# Reading an antibody interface with a clostridial HMA domain

The target, an HMA domain-containing protein from Clostridia: MKTYKCEEMMCEGCVNRIKKGLDGAGIKNTVDLSVKTVTIDGDKDCEAAAVEILDDLGFSAVEV

The starting antibody Fv: VH: QVQLQQSGAEVMKPGASVKISCKGTGYKSTFDVIEWVKQRPGHGLERIGEIYTFTKETNYNEKFRGKATFTADKSSKTAYMQLSSLTSEDSAVYYCARHDYRDYHLDYWGQGTSVTVSS VL: DVLMTQTPLSLPVSLGDQASISCRSSQSLLDMLGELDLEWYLQKPGQSPKLLIYKGTIRASGVPDRFSGSGSGTDFTLKISRVEAEDLGVYYCFQSVSSNPTFGGGTKLEIK

Modelled complex:
């Protein structure tokens, strides 16, 4: 399980796009707009996939 | 070109099991979702369920829980559906179709696999 | 489960006619992004289904502009402005808003 900071996450629209993308790949996730974080509940392959998906959606992912 | 190639037609006896393959080629996405669809002769399309090929998570239509089992081999981009305890009601053409994680529309379909269960 | 009801079950036409196919859902097909999770597929005789329209209104690649999708919330329409022989077959609507995506029962477009 890892948490990433996504500074580009500005609104509920961003949250919805992130959740739809990660849910669409079958990746368990929690998105918190108040601190701009995405938490991935999965193995290292899921974590790597989540970073790739976030980048594809236009969000950087910095491990916290 | 994106293609989904399904395994060939199967003629089976009641009570047997069959495994149908669906191999994807010509695309780079690693996060595909493979849908399985049943069509009995003279009937419409019926969704069986889906497998997320990367995570191997599955989602079955409740009607097919216990009938269908999905697996996938990520390295070969091949999804499988096993149908167990075959009856004449399982005689149909079975399709695989895909969408990627971003869009939930089925943009590519396999050619179909005919399964015939003879009594 | 979301029920998808298509009407008519069979639609006989002459070539060159306008055709209109209806699909009604038992609940809203708007997703968390406010987009319609509704697709239209055509299955020509002896072929696999082929995507025509997604998100209710967007034509898939290679689909002629004589096909148009419209609708709101729970009532959807596929129109064909001038039917050609290659358009004959069975049309299905499909929802993917729920955890168990479902097809409509199909509408057969056939010659009078």
């Amino acid at each position: 399980m890892k948490t990433y900071k996504c500074e580009e996450m500005m609104c509920e629209g961003c949250v919805n796009r992130i959740k739809k993308g990660l849910d669409g790949a079958g990746i368990k996730n929690t998105v918190d707009l108040s601190v701009k974080t995405v938490t991935i509940d999965g193995d290292k392959d899921c974590e790597a996939a989540a970073v790739e998906i976030l980048d594809d959606l236009g969000f950087s992912a910095v491990e916290v | 070109q994106v293609q989904l190639q399904q395994s060939g037609a199967e003629v089976m006896k009641p009570g047997a099991s069959v495994k149908i393959s669906c191999k994807g080629t010509g695309y780079k996405s690693t996060f595909d979702v493979i849908e399985w669809v049943k069509q009995r002769p003279g009937h419409g399309l019926e969704r069986i369920g889906e497998i997320y090929t990367f995570t191997k998570e599955t989602n079955y239509n409740e009607k097919f829980r216990g009938k269908a089992t999905f697996t996938a081999d990520k390295s070969s981009k091949t999804a499988y559906m096993q149908l167990s305890s075959l009856t004449s009601e399982d005689s149909a053409v079975y399709y695989c179709a895909r969408h990627d994680y971003r869009d939930y529309h089925l943009d590519y379909w396999g050619q179909g696999t005919s399964v015939t269960v003879s009594s | 489960d979301v029920l998808m009801t298509q009407t008519p079950l069979s639609l006989p036409v002459s070539l060159g006619d306008q055709a209109s196919i209806s699909c009604r859902s038992s609940q809203s097909l708007l997703d968390m992004l406010g987009e319609l999770d509704l697709e239209w597929y055509l299955q020509k005789p002896g072929q696999s289904p082929k995507l025509l329209i997604y998100k209710g209104t967007i034509r898939a690649s290679g689909v002629p502009d004589r096909f148009s999708g419209s609708g709101s919330g729970t009532d959807f329409t596929l129109k064909i402005s001038r039917v050609e022989a290659e358009d004959l077959g069975v049309y299905y609507c499909f929802q993917s808003v729920s955890s168990n995506p479902t097809f409509g029962g199909g509408t057969k477009l056939e010659i009078k």

The site centres on a target helix running through Asn16, Lys20, Gly21, Gly24 and Ala25. Beside it lie the loop from Gly26 to Lys28 and a second helix bearing Asp45, Ala49, Glu52, Ile53 and Asp56. The heavy chain covers the small residues and the second helix, while the light chain gathers around target Lys20.

All structures and binding effects here are inferred by computation, not observed in experiments. Numbering is sequential along each chain, and each trial modifies the incumbent, the best design so far.

## Heavy-chain aromatics over the helices

Trial 1. If the binder takes on heavy p.Tyr52Arg/p.Tyr101Lys, its engagement is predicted to be severely impaired. Heavy Tyr52 lies over target Gly24, Ala25 and Gly26, while heavy Tyr101 covers target Gly21, Gly24, Ala25 and Ile53 and hydrogen-bonds to Asp56. The variant has no reliable placement. Flat rings plausibly suit this exposed backbone better than flexible, charged side chains.

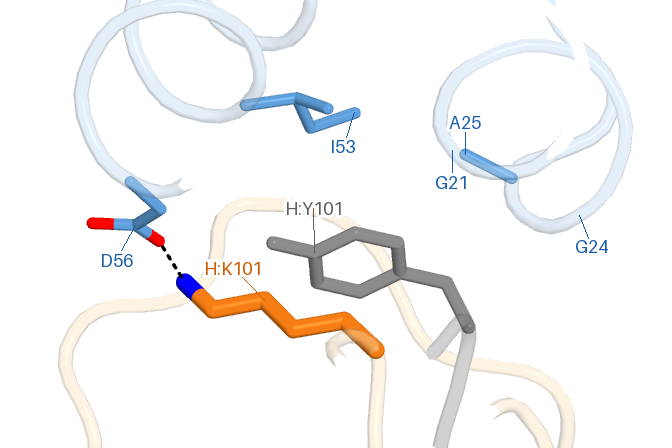
Heavy p.Tyr101Lys, with the old side chain gray, the new one orange, and target Gly21, Gly24, Ala25, Ile53 and Asp56 blue. Dashes in these pictures mark polar contacts in a single prediction; a bond that most other predictions lack is treated as absent in the text.

Trial 2. After heavy p.Phe31Leu/light p.Met32Val/light p.Glu35Asp, the binder is expected to hold on about as tightly as the incumbent, which stays. Heavy Leu31 keeps target Glu52 but gives up Ala49 and Ile53. Light Val32 still meets target Asn16, without the backbone hydrogen bond. The shorter light Asp35 loses the salt bridge to target Lys20, perhaps offset by light Asp31 settling against that lysine.

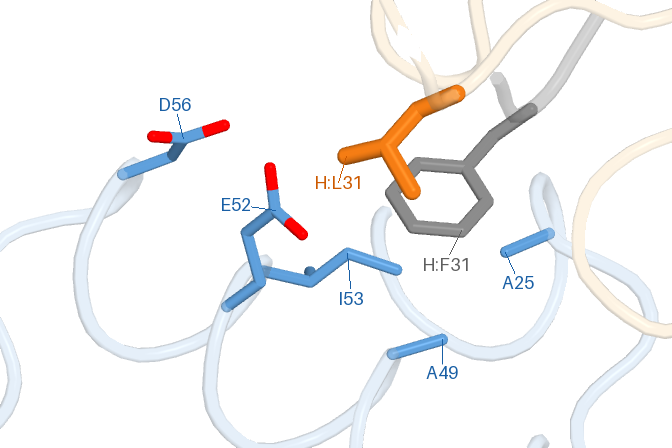
Heavy p.Phe31Leu beside target Ala49, Glu52 and Ile53.

Trial 3. With heavy p.Tyr52Met/heavy p.Phe54Leu/light p.Asp37Trp in place, the binder is predicted to underperform the incumbent. The mutations remove rings from target Gly24 to Gly26 and from Asp45 and Ala49, and put bulk where an acid grazes target Lys20. The variant's position is uncertain, so contacts cannot assign blame.

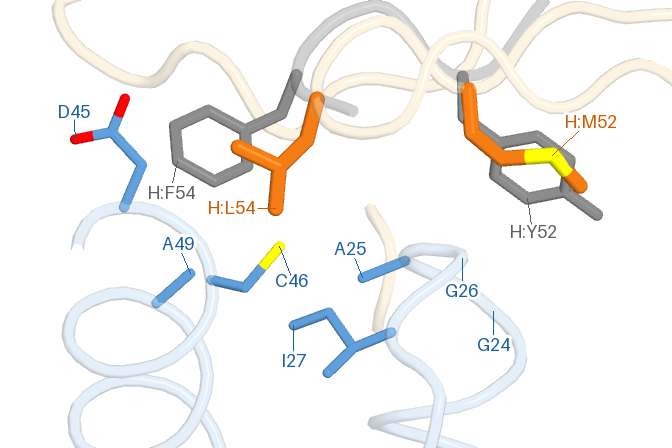
Heavy p.Tyr52Met/p.Phe54Leu with target Gly24 to Ile27, Asp45 and Ala49.

Trial 4. Judged against the incumbent, the heavy p.Phe31Leu/heavy p.Tyr52Ala/light p.Glu35Asp variant's modelled hold is neither firmer nor looser, so the starting design stays. Heavy Leu31 rests on target Ala49 and Ile53, heavy Ala52 only brushes target Ala25 and Gly26, and light Asp35 again misses the target. Both the heavy Tyr52 ring and the light Glu35 salt bridge appear dispensable in this combination.

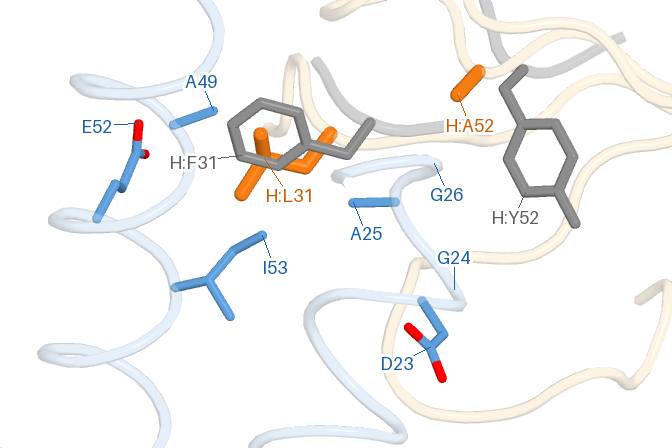
Heavy p.Phe31Leu/p.Tyr52Ala with target Ala25, Gly26, Ala49 and Ile53.

## CDR-H3 between target Lys20 and Asp56

Trial 5. Heavy p.Val33Asp/p.Tyr101Phe is worth a look, because it impairs predicted binding. Phenylalanine lacks the hydroxyl that heavy Tyr101 offers target Asp56, and heavy Asp33 puts a charge where valine skims target Gly24. Either could be costly, but no dependable complex emerges to distinguish them.

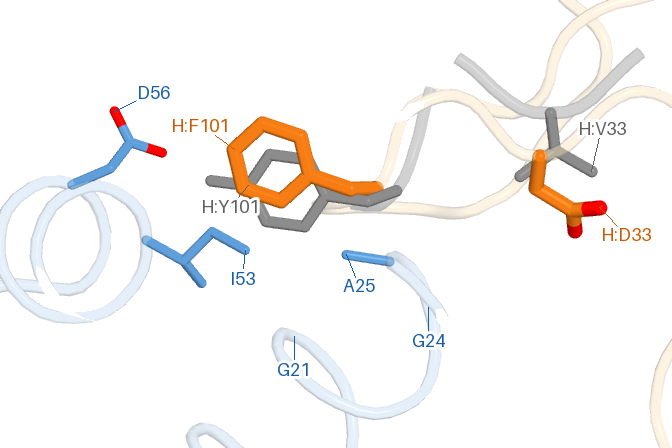
Heavy p.Val33Asp/p.Tyr101Phe near target Gly24, Ile53 and Asp56.

Trial 6. The heavy p.Arg102Lys/light p.Asp31Thr variant's computed affinity decreases, and its placement is unresolved. In the incumbent, heavy Arg102 pairs with target Asp56, and light Asp31 with target Lys20. Lysine preserves its position's charge whereas threonine does not, making the light mutation the likelier cause.

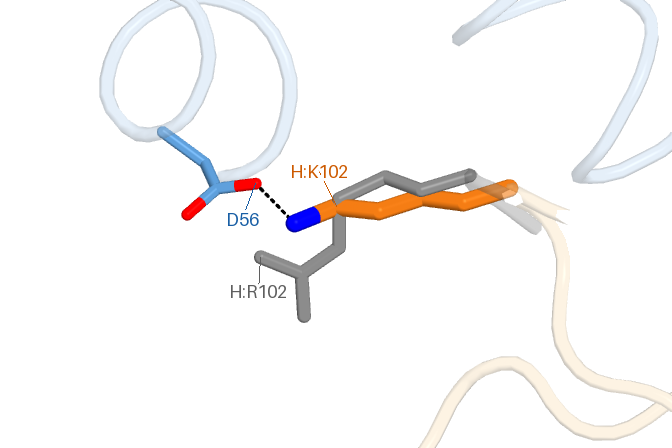
Heavy p.Arg102Lys with target Asp56.

Trial 7. If the binder takes on heavy p.Phe31Asn/p.Arg102His/p.Tyr104Glu, its engagement is expected to be impaired. Heavy Tyr104 normally leans on target Lys20 and Gly24 and hydrogen-bonds to the lysine's backbone. That ring goes, along with the hydrophobic heavy Phe31 and the dependable positive charge facing target Asp56. Without a trustworthy arrangement, the losses cannot be separated.

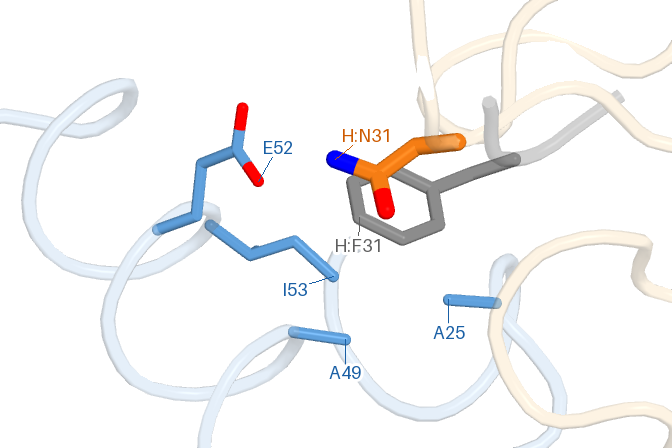
Heavy p.Phe31Asn beside target Ala25, Ala49, Glu52 and Ile53.

Trial 8. After heavy p.Tyr101Trp/heavy p.Arg102Lys/light p.Met32Val, the binder is predicted to hold on more tightly than the incumbent, and replaces it. Heavy Trp101 exchanges the hydrogen bond to target Asp56 for close packing and extends to target Leu57. Heavy Lys102 keeps the salt bridge, light Val32 stays against target Asn16, and heavy Phe31 gains target Ala25. The broader indole plausibly spans the helices better, although this trial does not isolate it.

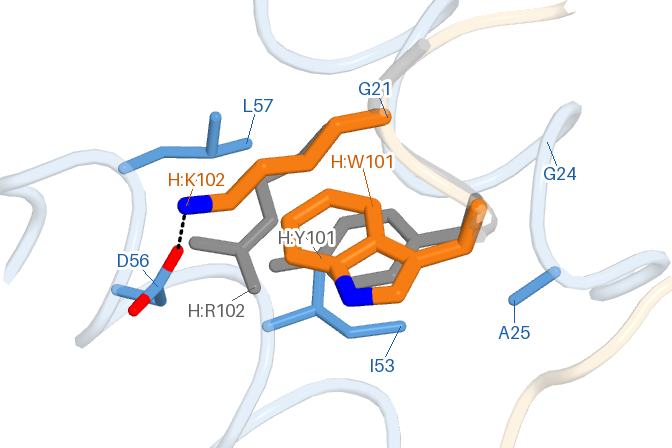
Heavy p.Tyr101Trp/p.Arg102Lys with target Gly21, Ala25, Ile53, Asp56 and Leu57.

## CDR-H2 and the glycine-rich patch

Trial 9. With heavy p.Phe54Leu/p.Thr55Ala in place, the binder is computed to outperform the incumbent, and both mutations carry forward. Heavy Leu54 retains target Asp45 and Cys46 while trading Ala49 for Ile27, and heavy Ala55 eases off target Gly26. Salt bridges appear from heavy Glu57 to target Lys28 and from heavy framework Lys74 to target Asp45. Smaller side chains may let these charges approach each other.

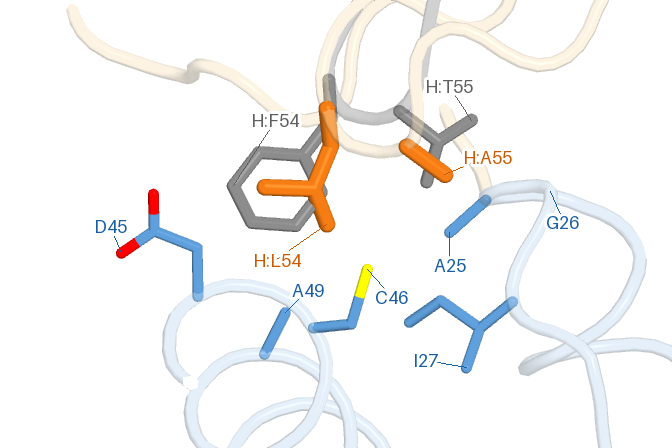
Heavy p.Phe54Leu/p.Thr55Ala with target Gly26, Ile27, Asp45, Cys46 and Ala49.

Trial 10. Judged against the incumbent, the heavy p.Asp32Tyr/p.Trp101Tyr variant's predicted hold is looser. Heavy Tyr101 recovers its hydrogen bond to target Asp56 but loses Leu57, and light Glu35 regains its pairing with target Lys20. Heavy position 32 makes no lasting contact either way. This supports the value of tryptophan's reach, though an indirect effect of heavy Tyr32 remains possible.

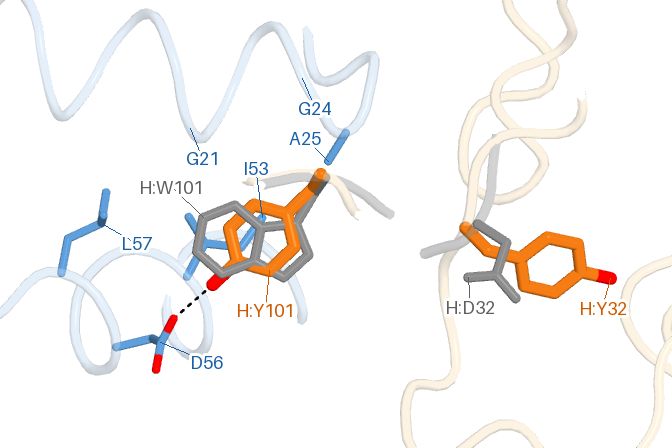
Heavy p.Asp32Tyr/p.Trp101Tyr with target Gly21, Ile53, Asp56 and Leu57.

Trial 11. Heavy p.Tyr52Arg/light p.Asp31Phe sharply impairs modelled binding, leaving no credible docking. The mutations replace the ring over target Gly24 to Gly26 and remove an acid paired with target Lys20. Since alanine is tolerated at heavy position 52 in trial 4, arginine's charge and length, or the change at light position 31, are likelier causes than the missing ring.

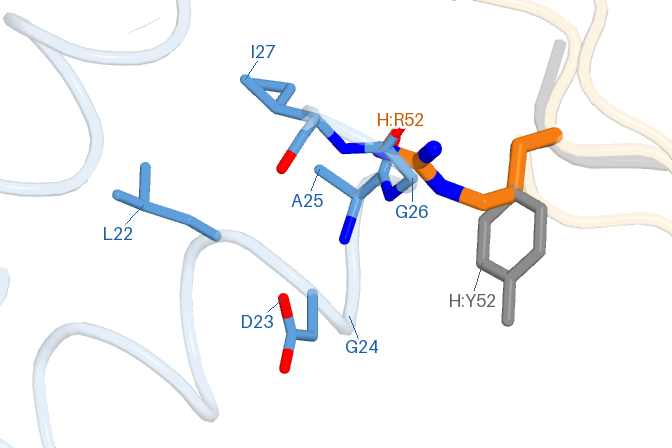
Heavy p.Tyr52Arg, laid onto the incumbent's pose, with target Leu22 to Ile27.

## The CDR-H1 and CDR-H2 rim

Trial 12. The heavy p.Phe31Leu/p.Thr53Pro variant's predicted affinity increases, making it the incumbent. Heavy position 31 moves from target Ala49 and Glu52 to Ile53. Heavy Leu54 shifts from target Ile27 and Asp45 to Ala49, and heavy Lys56 forms a salt bridge with target Asp43. Heavy Pro53, like the threonine before it, has no stable contact. Because heavy Leu31 earlier accompanies neutral results, proline may be helping by shaping the loop, but the backgrounds differ.

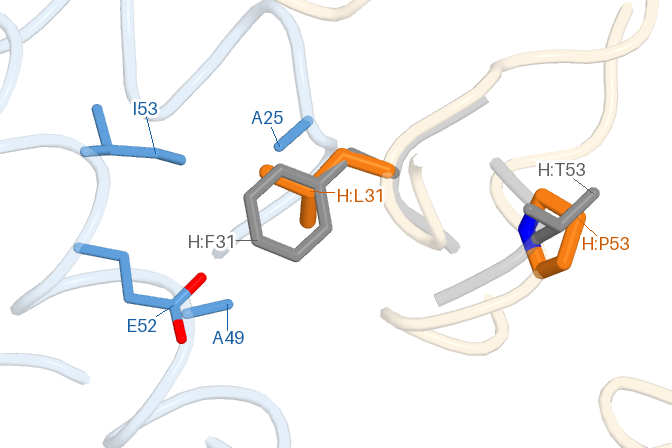
Heavy p.Phe31Leu/p.Thr53Pro with target Ala25, Ala49, Glu52 and Ile53.

Trial 13. If the binder takes on heavy p.Ala55Thr/p.Lys56Gly/p.His99Met, its engagement is predicted to be greatly impaired. The binder sits differently, with heavy Thr55 adding target Asp23 and Lys28 to alanine's Gly26 and Ile27 contacts, including a hydrogen bond to Asp23. Heavy Gly56 loses the bridge to target Asp43 and may loosen the loop, while heavy position 99 remains out of contact. Extra local contacts need not mean a better interface.

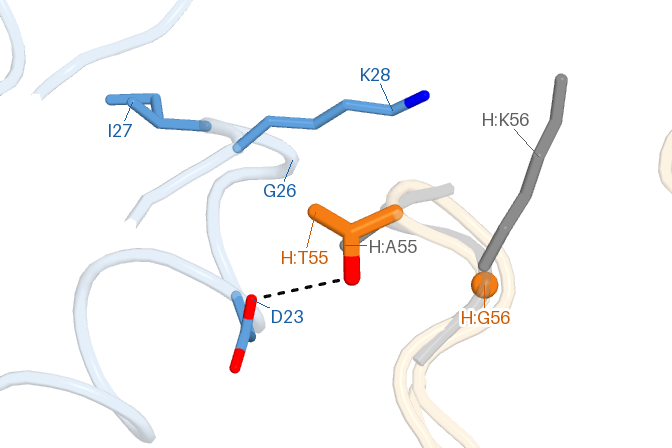
Heavy p.Ala55Thr/p.Lys56Gly, with the old binder laid onto the new pose, beside target Asp23, Gly26, Ile27 and Lys28.

Trial 14. After heavy p.Ser29Phe/p.Val33Ala/p.His105Ser, the binder is expected to hold on more tightly than the incumbent, and all three mutations are kept. None of the new residues steadily touches the target, and of the old ones only heavy Val33 grazes it, at Gly24. Elsewhere, heavy Lys28 pairs with target Glu52, and heavy Leu54 regains target Ile27 and Asp45. Meanwhile heavy Leu31, Ala55 and Lys56 ease away from target Ile53, Gly26 and Asp43, respectively. The loops may be resettling, but these exchanges do not clearly explain the gain.

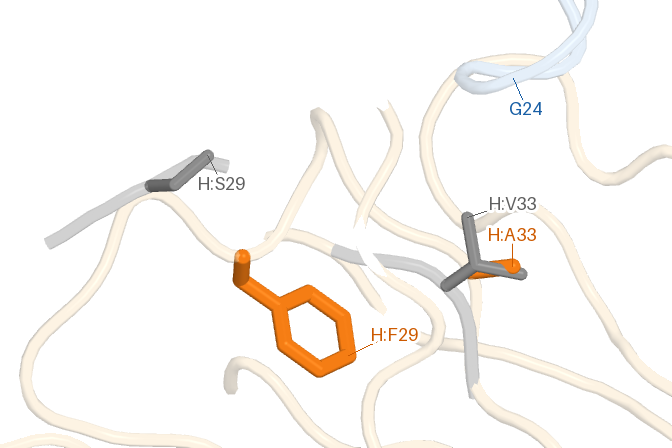
Heavy p.Ser29Phe/p.Val33Ala with target Gly24.

## CDR-H3 and CDR-L1 along the first helix

Trial 15. With heavy p.Trp101Val/light p.Leu33Lys in place, the binder is predicted to fall far below the incumbent, and finds no convincing position. Valine is probably too short to span from target Gly21 to Leu57 as tryptophan does. Light Leu33 nestles against target Asn16, Arg17 and Lys20, where a lysine risks charge repulsion.

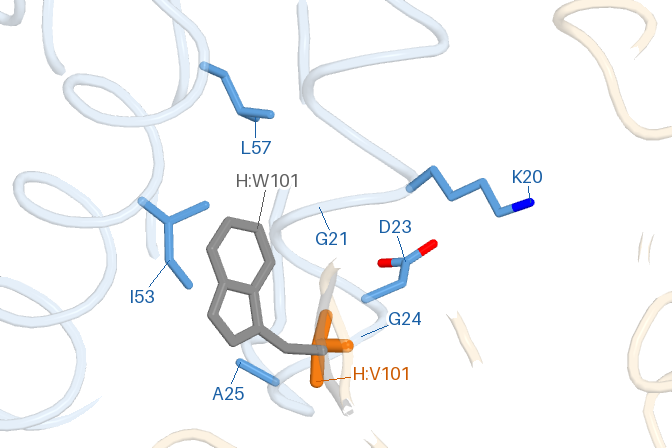
Heavy p.Trp101Val, laid onto the incumbent's pose, with target Gly21, Gly24, Ala25, Ile53 and Leu57.

Trial 16. Judged against the incumbent, the heavy p.Leu31Asn/heavy p.Tyr104Asn/light p.Val32Ser variant's computed hold is far looser. Heavy Asn104 loses the tyrosine's packing and backbone hydrogen bonds at target Lys20 and Gly24. Light Ser32 scarcely reaches target Asn16, heavy position 31 stays marginal, and a new bridge from heavy Lys74 to target Asp43 does not compensate. The lost tyrosine is the leading suspect, though it is never changed alone.

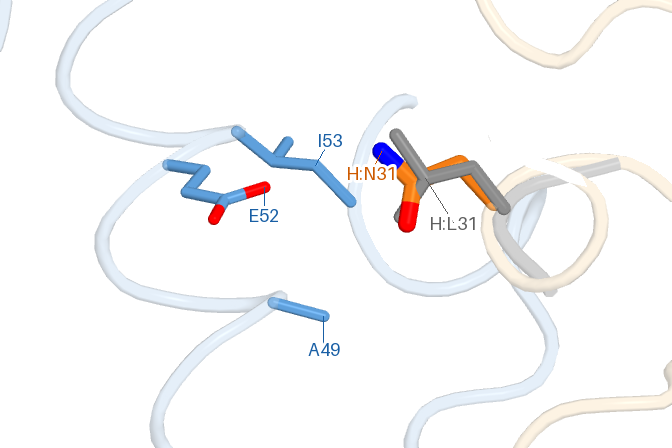
Heavy p.Leu31Asn beside target Ala49, Glu52 and Ile53.

## The whole interface

The best design comes from trial 14, with a confidently modelled interface and far better predicted binding than the start. It carries heavy p.Ser29Phe/p.Phe31Leu/p.Val33Ala/p.Thr53Pro/p.Phe54Leu/p.Thr55Ala/p.Tyr101Trp/p.Arg102Lys/p.His105Ser and light p.Met32Val.

Its sequence: VH: QVQLQQSGAEVMKPGASVKISCKGTGYKFTLDAIEWVKQRPGHGLERIGEIYPLAKETNYNEKFRGKATFTADKSSKTAYMQLSSLTSEDSAVYYCARHDWKDYSLDYWGQGTSVTVSS VL: DVLMTQTPLSLPVSLGDQASISCRSSQSLLDVLGELDLEWYLQKPGQSPKLLIYKGTIRASGVPDRFSGSGSGTDFTLKISRVEAEDLGVYYCFQSVSSNPTFGGGTKLEIK

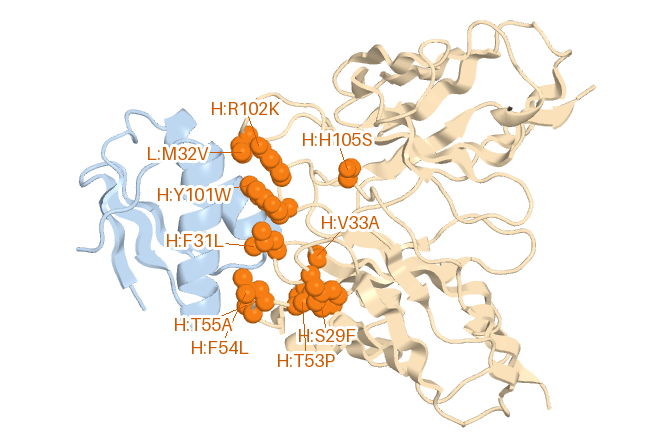
The final complex, with the target pale blue, the binder pale orange and side chains that differ from the start as orange spheres.

Although mutations always arrive in groups, the predictions favor a recognizable pattern. Broad aromatics cover the target's glycine-rich helix: tryptophan at heavy 101, reaching target Ile53 and Leu57, and tyrosine at heavy 104, bonding to exposed backbone. Leucines suit heavy 54, near target Ile27 and Ala49, and light 33, along target Arg17 and Lys20. Proline at heavy 53 and alanine at heavy 55 accompany gains, possibly through loop shape.

Around this core, the predictions favor complementary charges. Heavy Lys28, Lys74 and Lys102 face target Glu52, Asp45 and Asp56, respectively, heavy Glu57 faces target Lys28, and light Asp31 and Asp37 face target Lys20. The predictions argue against small or charged replacements at heavy 101 and 104, arginine at heavy 52, lysine at light 33, and removing the acids at light 31 and 37.